# Gripping a Greasy Groove Ringed with Charge: A Sortase Minibinder, Edit by Edit

The target was a sortase from the FCB group of bacteria, and its site posed a mixed chemical problem. Leucines, a phenylalanine and a tryptophan offered a greasy surface, but arginines and lysines crowded around it, with a few acidic residues among them. A binder had to bury oily side chains there and still answer all that positive charge.

Target: MRLYHSSSVVVERPDLDHSRKYLDFGRGFYLTSILEQAQRYGDRFKRRGKDAWLNAYEFSYDETEWNVLRFDAYDKAWLDFISKCRAGEDDSNYDLVIGGIANDRVFLTLDRYLTGEITLSEALGLLEFVTPNIQYCVRSEEMLHRCLTYVESERL

The binder was a 63-residue minibinder with two helices. Helix 2 supplied most of the oily contacts, while helix 1 and the C-terminal tail gripped the edges.

Starting design: DDDDDDDDDEEVEEEYDFLRPIYVSIYRSLKSKSGEEAEILLIIFVLIFIRMMRELDMLLSEY

Modelled complex:
């Protein structure tokens, strides 16, 4: 499958040492299948006067060979996992985590709760029906090397 | 628009280093409690923190 990663540099051979430790799914190489999402992320580098590169890859793996965690919704399991990763208390050995990162739709729902427009029960229910913006977090060097093949980069 | 990204990066790193231990402390406090109310508070706090840190994460990321 085709995946994208925007950064300030061309990334022909991604590695985990360039990732920060305490992101939503922990330390990893984060990719999206949504071209427009990667392009919008890249625009942030340009606004700071930096180069912006859209890196493209082919990704293929056998789900029986790897430890894969998938979240299909912004639900309690997702919240529990991201809260642990952000706290640096994740002790899992997943090679790949697939799921939504918190985005404007999640934050809008939070604001509706905080302003008293909806109850907490209503907010949690709405979150589970939000379609996630799927991210692929590759968390192991072996998977980066074996399953992700660089295709090309485009200056944004 | 001439506020330098390099100065912003150092200031952003300092803000990140200030906020993250606070998050970890509150996370641990709420996780140690039992009950539905503690779970609810943790959910709200986590989402507020992630929204605050989202901008910092993007500013500090090279990849």
């Amino acid at each position: 499958m085709r995946l994208y990663h925007s950064s300030s540099v061309v990334v022909e051979r991604p590695d985990l040492d360039h990732s920060r430790k305490y992101l939503d799914f922990g330390r990893g190489f984060y990719l999206t299948s949504i071209l427009e999402q990667a392009q919008r992320y890249g625009d942030r580098f340009k606004r700071r006067g930096k180069d912006a590169w859209l890196n493209a890859y082919e990704f293929s793996y056998d789900e029986t060979e790897w430890n894969v965690l998938r979240f299909d919704a912004y639900d309690k399991a997702w919240l529990d996992f991201i809260s642990k990763c952000r706290a640096g208390e994740d002790d899992s050995n997943y090679d790949l985590v697939i799921g939504g990162i918190a985005n404007d739709r999640v934050f809008l729902t939070l604001d509706r709760y905080l302003t008293g427009e909806i109850t907490l029960s209503e907010a949690l229910g709405l979150l589970e029906f939000v379609t996630p913006n799927i991210q692929y977090c590759v968390r192991s060097e072996e998977m980066l090397h074996r399953c992700l093949t660089y295709v090309e980069s485009e200056r944004l | 628009d001439d506020d330098d990204d390099d100065d912003d990066d150092e200031e952003v790193e300092e803000e990140y280093d200030f906020l993250r231990p606070i998050y970890v402390s509150i996370y641990r406090s709420l996780k140690s409690k039992s009950g539905e109310e503690a779970e609810i508070l943790l959910i709200i706090f986590v989402l507020i923190f992630i929204r605050m840190m989202r901008e910092l994460d993007m500013l500090l990321s090279e990849y």

Every structure and every binding outcome here was computed, not measured, and would need experiments to confirm it. Each mutant was built on the running best and replaced it only if it was predicted to bind better.

## M58F

According to the prediction, the M58F mutant bound the target far better than the starting design, so it became the running best. Position 58 lies late in helix 2. Met58 had packed on the target's Tyr41 and Arg44; Phe58 kept both and added Phe45 and Arg48. A flat aromatic ring probably suits this mix of aromatic and arginine side chains.

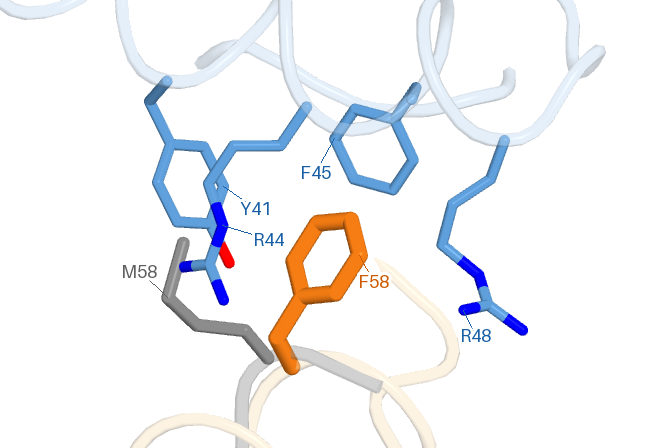
Close-up of M58F with target residues Tyr41, Arg44, Phe45 and Arg48; the old side chain is gray, the new one orange and the target blue. Throughout, dashed lines are the polar contacts of just the one model drawn; the text counts only contacts that most of the models share.

## D8E/Y16W/I22R

The predicted outcome of D8E/Y16W/I22R, three edits in helix 1, was a large loss of binding to the target, and the running best stayed. Asp8 and Ile22 had made no steady target contact, and Tyr16 had only brushed the target's Arg20 and Tyr22. The mutant gave no reliable pose, so its contacts can't explain the loss, and the edits can't be told apart.

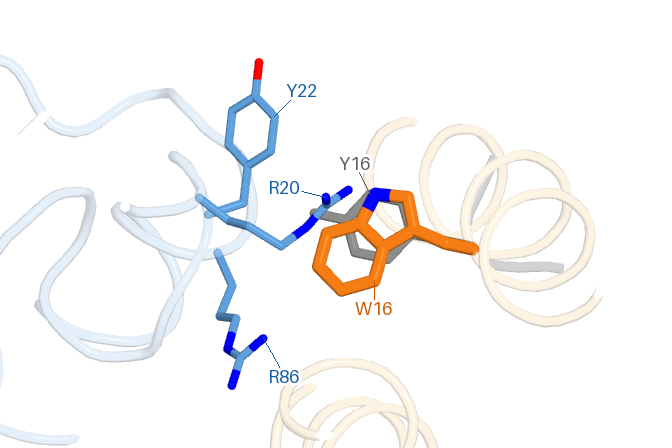
Close-up of Y16W with target residues Arg20, Tyr22 and Arg86.

## E13D/V24I/L60D

The E13D/V24I/L60D mutant was predicted to engage the target far less strongly than the running best did, and it was dropped. Asp13 kept the salt bridge to the target's Arg20, and Ile24 still packed on Ala87. Asp60, near the end of helix 2, even added a salt bridge to Arg20. Elsewhere, though, the binder's Phe49 lost Arg86 and its Glu55 lost a salt bridge to Arg44. Those losses may have outweighed the new charge pair.

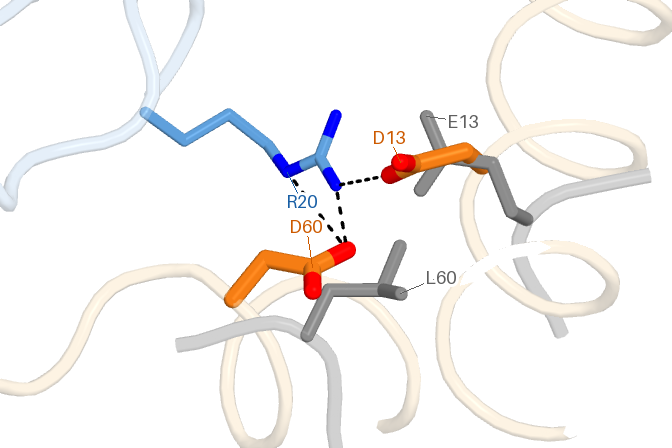
Close-up of L60D and E13D with target residue Arg20.

## R20H

Carrying R20H, the binder was predicted to bind about like the running best, which was left unchanged. The binder's own Arg20, in helix 1, had packed on the target's Tyr22 and hydrogen-bonded to the backbone of Ala87. His20 kept the packing and bonded to the backbone of Arg86 instead. Histidine is also polar and flat, which may be why it could stand in.

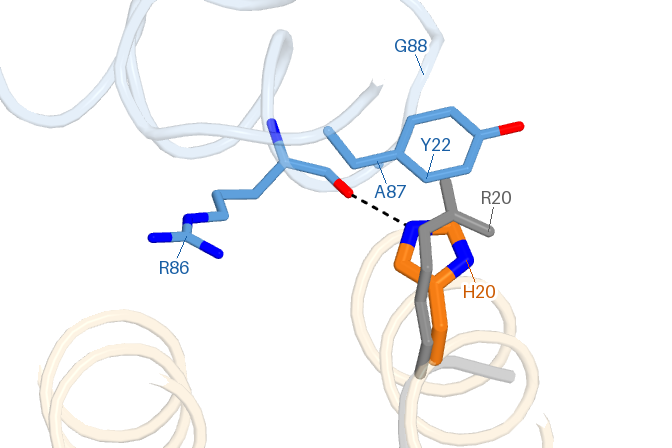
Close-up of R20H with target residues Tyr22, Arg86, Ala87 and Gly88.

## Y23H

Where Y23H was made, the binder's predicted affinity slipped plainly, and the edit was not kept. From helix 1, Tyr23 had packed on the target's Arg86 and Ala87 and hydrogen-bonded to the backbone of Ser83. His23 held none of these steadily. The smaller ring probably gave up too much contact surface.

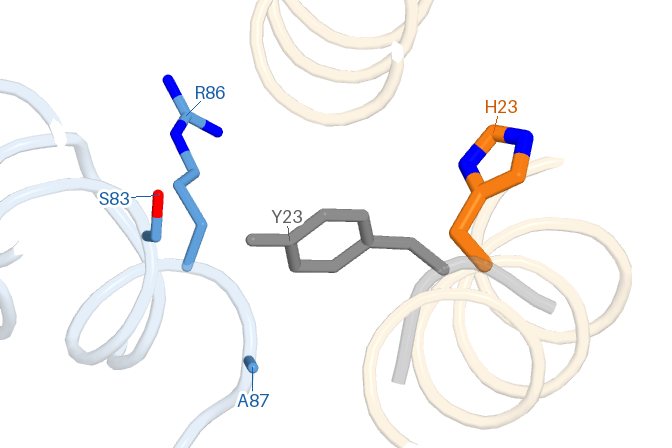
Close-up of Y23H with target residues Ser83, Arg86 and Ala87.

## Y16W

According to the prediction, the Y16W mutant bound the target far worse than the running best, which stood. This was the helix 1 edit seen earlier, now alone. Tyr16 had only grazed the target's Arg20 and Tyr22, yet the mutant again lacked a reliable pose. Tryptophan's extra bulk may have fitted poorly in this setting, but no contacts remain to show it.

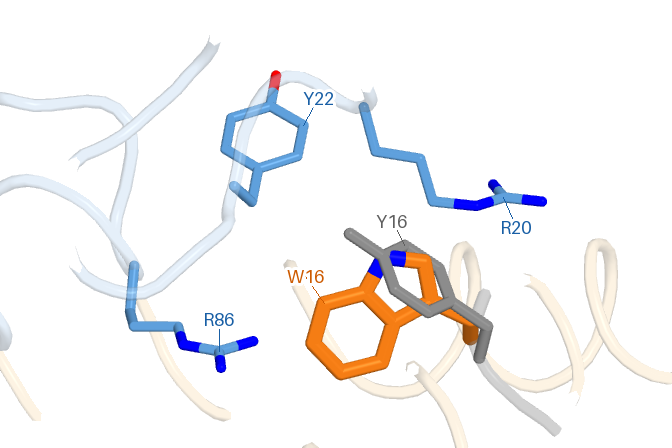
Close-up of the single edit Y16W with target residues Arg20, Tyr22 and Arg86.

## R51K/F58Y/E62D

The predicted outcome of R51K/F58Y/E62D was a large loss of binding to the target, and none of the edits was carried forward. Lys51 kept the packing on Phe107 and the salt bridge to the target's Asp111. Tyr58, however, held only Arg44 of the four residues Phe58 had touched, and Asp62, in the tail, lost His18. The thinner contact at 58 and 62 probably contributed, though the trio can't be separated.

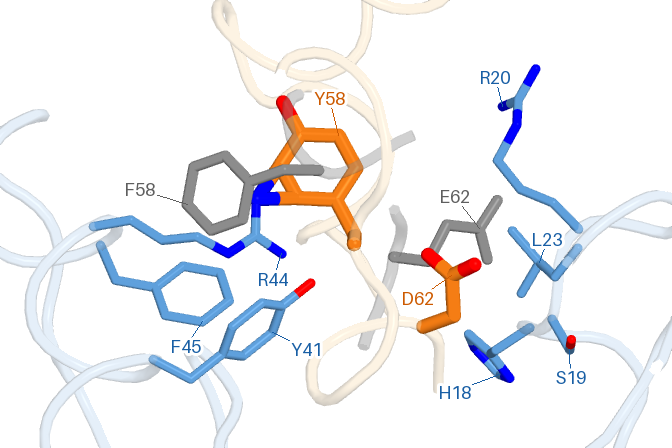
Close-up of F58Y and E62D with target residues His18, Ser19, Arg20, Leu23, Tyr41, Arg44 and Phe45.

## I44V/V46T/L59I

The I44V/V46T/L59I mutant was predicted to engage the target more strongly than the running best did, and it took over that role. All three edits sat in helix 2, and all three kept their contacts: Val44 on the target's Tyr113, Thr46 on Ile82 and Ser83, Ile59 on Arg48. The one gain was the binder's Ile50 packing on Asp24. The contacts don't really account for the improvement, and the edits share the credit.

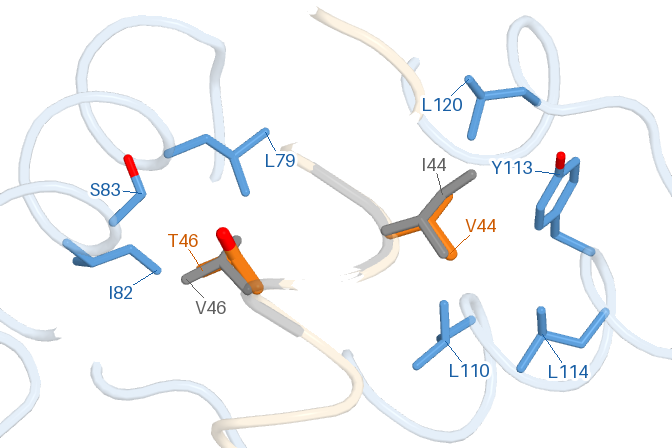
Close-up of V46T and I44V with target residues Leu79, Ile82, Ser83, Leu110, Tyr113, Leu114 and Leu120.

## R51L/M53E/E62Q

Carrying R51L/M53E/E62Q, the binder was predicted to bind far worse than the running best, so the edits were discarded. Leu51 still packed on the target's Phe107 but, being uncharged, lost the salt bridge to Asp111. Glu53 gained one to Arg86, while Gln62 gave up His18. The whole pose shifted as well, and the new charge pair evidently did not make up for the rest.

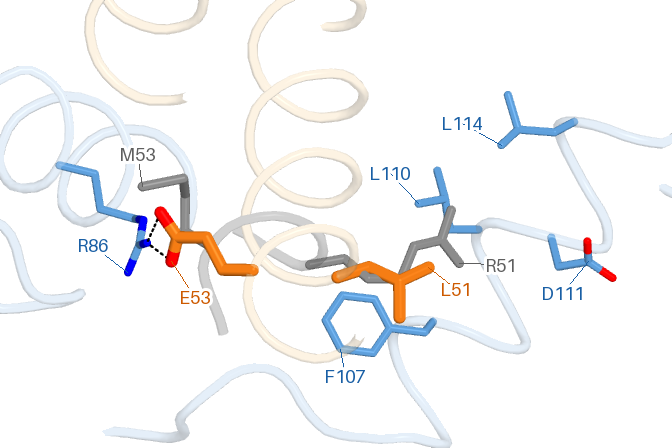
Close-up of R51L and M53E with target residues Arg86, Phe107, Leu110, Asp111 and Leu114.

## Y16H

Where Y16H was made, the binder's predicted affinity slipped by a large margin, and Tyr16 was retained. His16 lost even the light touch on the target's Arg20 and Tyr22. The pose moved, and the binder's Glu13 and Glu55 lost their salt bridges to Arg20 and Arg44, while Asp57 picked up one to Arg20. The loss of those two charge pairs is a likely part of the cost.

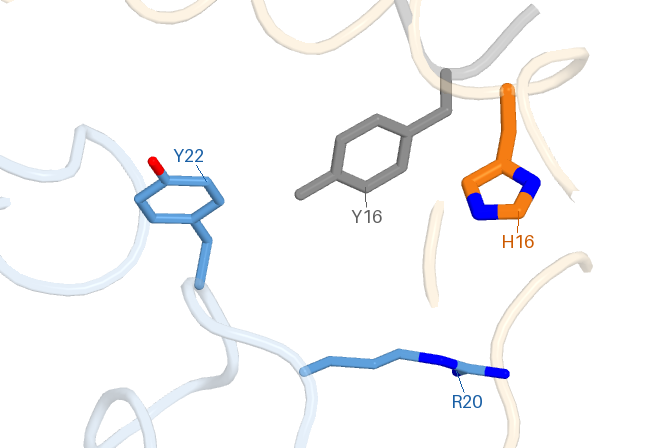
Close-up of Y16H with target residues Arg20 and Tyr22.

## Y27M/E39Y/L47I

According to the prediction, the Y27M/E39Y/L47I mutant bound the target far worse than the running best, which was kept. Tyr27, in helix 1, had packed on the target's Ser83, Lys84, Ala87 and Glu89; Met27 hardly reached them. In helix 2, Tyr39 traded a salt bridge with Lys76 for packing on Lys76 and Leu79, and Ile47 lost Trp78 and Leu79 but met Phe107. Losing the broad ring at 27 may have hurt, but the trial doesn't isolate it.

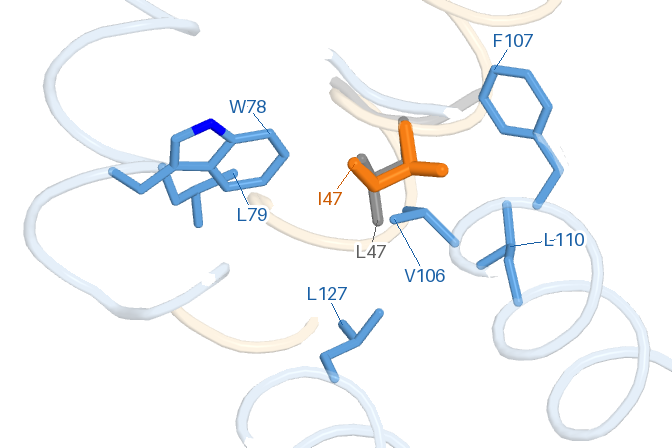
Close-up of L47I with target residues Trp78, Leu79, Val106, Phe107, Leu110 and Leu127.

## D9E

The predicted outcome of D9E was no real change in binding to the target, so the running best carried on. Near the start of helix 1, Asp9 had made no steady contact. Glu9 has the same charge and a longer reach, but it only grazed the target's Lys50, probably too lightly to matter.

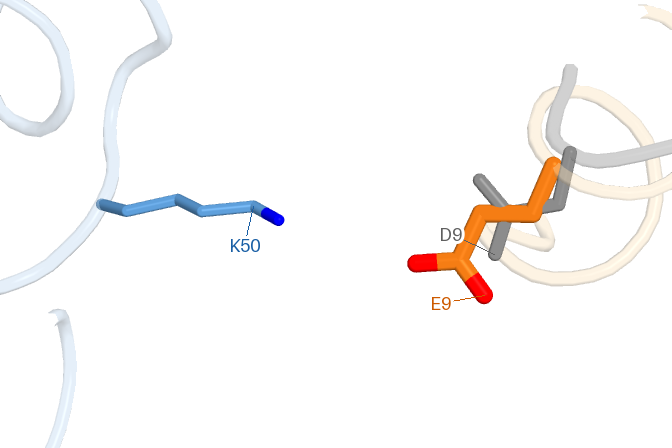
Close-up of D9E with target residue Lys50.

## E39D

The E39D mutant was predicted to engage the target about as strongly as the running best did, and the design was left as it was. Glu39, early in helix 2, had formed a salt bridge with the target's Lys76; the shorter Asp39 made no steady contact. That charge pair probably contributed little.

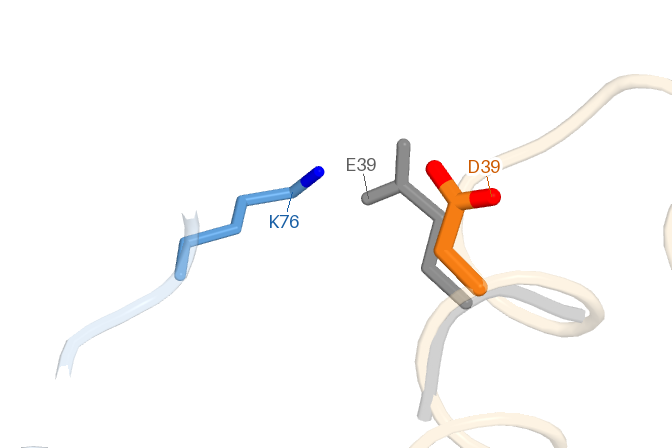
Close-up of E39D with target residue Lys76.

## Y27F/R54A/Y63Q

Carrying Y27F/R54A/Y63Q, the binder was predicted to bind far worse than the running best, and it was set aside. Phe27 kept all of Tyr27's packing. Ala54 lost Arg54's salt bridge to the target's Asp24 and its hydrogen bond to the backbone of Ala102. Gln63, in the tail, lost packing on Val11, Pro14, His18 and Phe29, along with hydrogen bonds to Asp15. The pose shifted too. The damage more likely came from 54 and 63 than from 27.

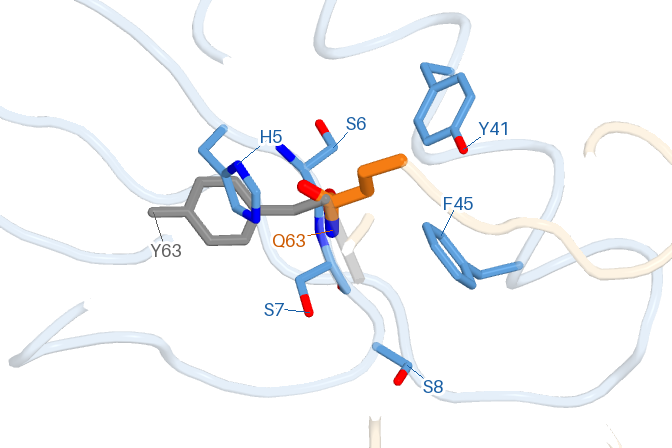
Close-up of Y63Q, with the old binder laid onto the new pose, and target residues His5, Ser6, Ser7, Ser8, Tyr41 and Phe45.

## Y16F

Where Y16F was made, the binder's predicted affinity slipped by a large margin, and Tyr16 stayed once more. The edit removed just a hydroxyl group, yet Phe16 no longer touched the target's Arg20 or Tyr22 steadily. The binder's Ile50 also lost Asp24, while its Asp57 gained a salt bridge to Arg20. Such small changes don't explain so large a drop.

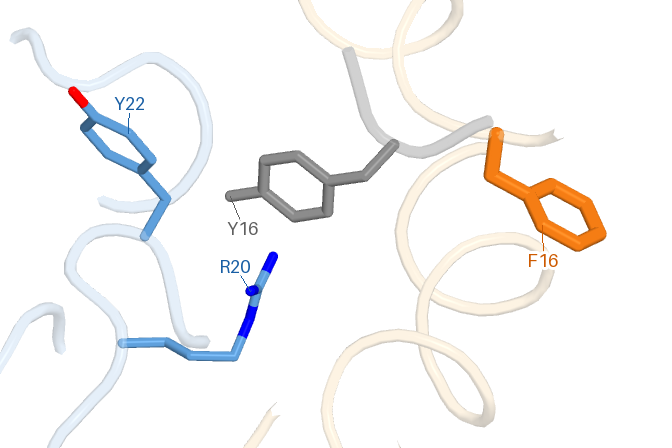
Close-up of Y16F with target residues Arg20 and Tyr22.

## Y27F/I40F/R54K

According to the prediction, the Y27F/I40F/R54K mutant bound the target far worse than the running best, so nothing was carried forward. Ile40, early in helix 2, had packed on the target's Leu120, and Arg54 had paired with Asp24. Lys54 kept the positive charge, but the mutant had no dependable pose, which leaves the cause open.

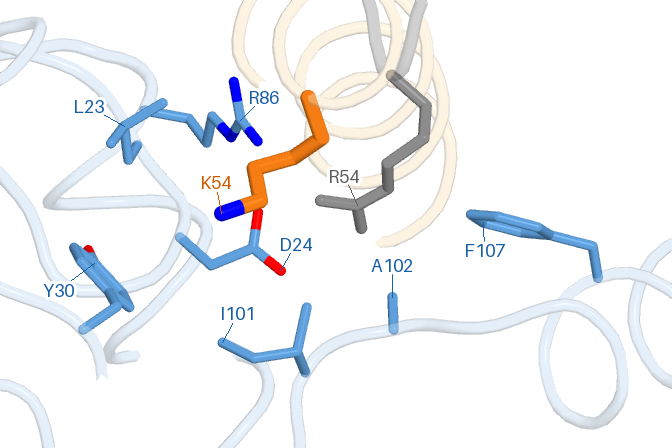
Close-up of R54K, with the mutant laid onto the earlier design's pose, and target residues Leu23, Asp24, Tyr30, Arg86, Ile101, Ala102 and Phe107.

## Y16W/P21G/I40E

The predicted outcome of Y16W/P21G/I40E was a gain in binding to the target, and this mutant became the running best. Trp16 now packed on the target's Arg20 and Tyr22, where Tyr16 had only grazed them. Gly21, like Pro21, made no steady contact, and Glu40 still packed on Leu120. Some contacts were lost, including Tyr23's hydrogen bond to the backbone of Ser83. Tryptophan's large aromatic surface may have helped, but only alongside P21G and I40E, since it had failed alone.

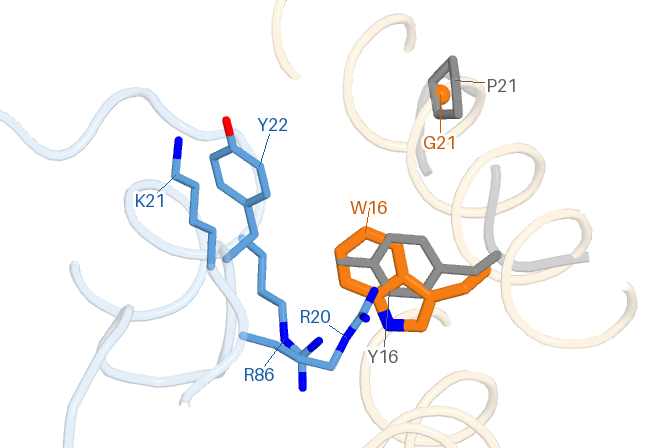
Close-up of Y16W and P21G with target residues Arg20, Lys21, Tyr22 and Arg86.

## Y23D/D57W/Y63K

The Y23D/D57W/Y63K mutant was predicted to engage the target far less strongly than the running best did, and it was rejected. Tyr23 had packed on the target's Arg86 and Ala87, Asp57 had paired with Arg86, and Tyr63 had held the pocket around Val11, Asp15, His18 and Phe29. No reliable pose survived. Removing two aromatic rings and an acid that faced an arginine probably hurt, in shares unknown.

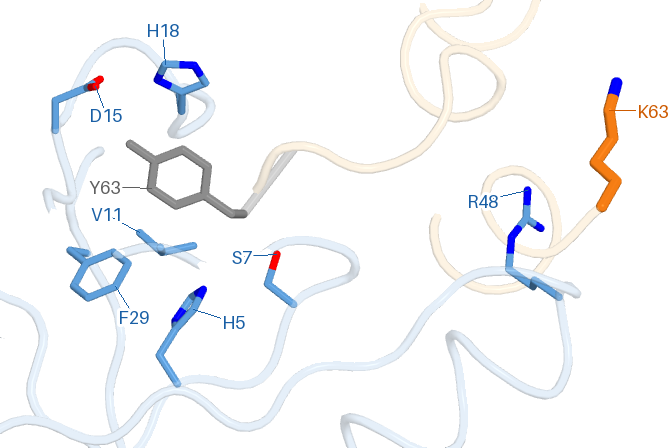
Close-up of Y63K, with the mutant laid onto the earlier design's pose, and target residues His5, Ser7, Val11, Asp15, His18, Phe29 and Arg48.

## D8E

Carrying D8E, the binder was predicted to bind about like the running best, which was not replaced. Asp8, near the start of helix 1, had made no steady contact, while Glu8 formed a salt bridge with the target's Arg48. An exposed charge pair at the edge may add little.

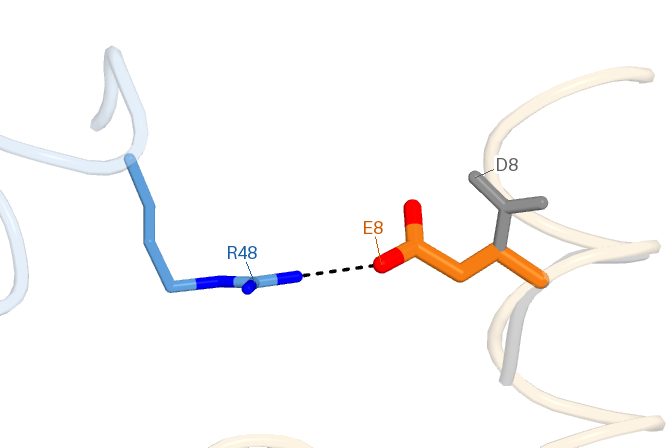
Close-up of D8E with target residue Arg48.

## The best design

The overall best was the Y16W/P21G/I40E mutant, which also carried M58F and I44V/V46T/L59I. It was predicted to bind far better than the starting design.

Final design: DDDDDDDDDEEVEEEWDFLRGIYVSIYRSLKSKSGEEAEELLIVFTLIFIRMMRELDFILSEY

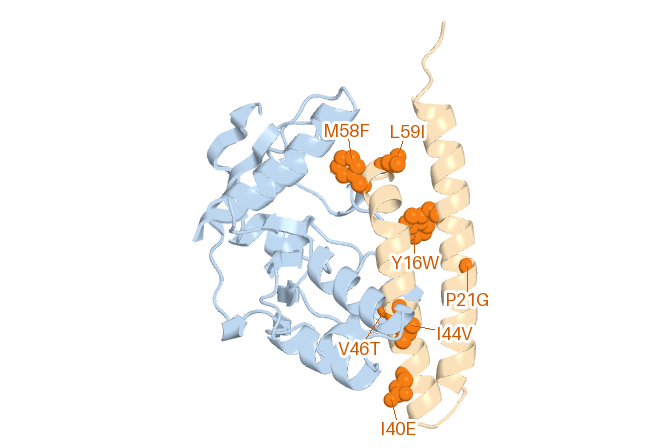
The whole final complex, with the target pale blue, the binder pale orange, and the side chains that differ from the start as orange spheres.

## What this target wants from a binder

The predictions favored a broad aromatic at 58, against the target's Tyr41, Arg44, Phe45 and Arg48. Phenylalanine beat methionine there on its own; tyrosine appeared only in a losing group. Position 23 also favored tyrosine over histidine, with packing on Arg86 and Ala87 seeming to matter more than the hydrogen bond to Ser83, which the best design lacked.

Position 16 was the most sensitive. Histidine, phenylalanine and tryptophan each failed alone, and tryptophan succeeded only together with P21G and I40E.

Along helix 2, oily side chains at 43, 47 and 50 covered the target's leucines and Phe107, while 44 and 46 accepted valine and threonine as part of a winning group. Around them, the best design kept Arg51 against Asp111, Arg54 against Asp24, and acids at 55 and 57 against Arg44 and Arg86. In the tail, Tyr63 filled a pocket of its own. Replacements at 51, 54, 57 and 63 all came in losing groups, so keeping these residues is the cautious choice, not a proven need.

The outer positions mattered less: 8, 9 and 39 took either acid, and 20 took arginine or histidine. What the predictions advise against is trading the central packing for an extra salt bridge, because several mutants gained one and still lost.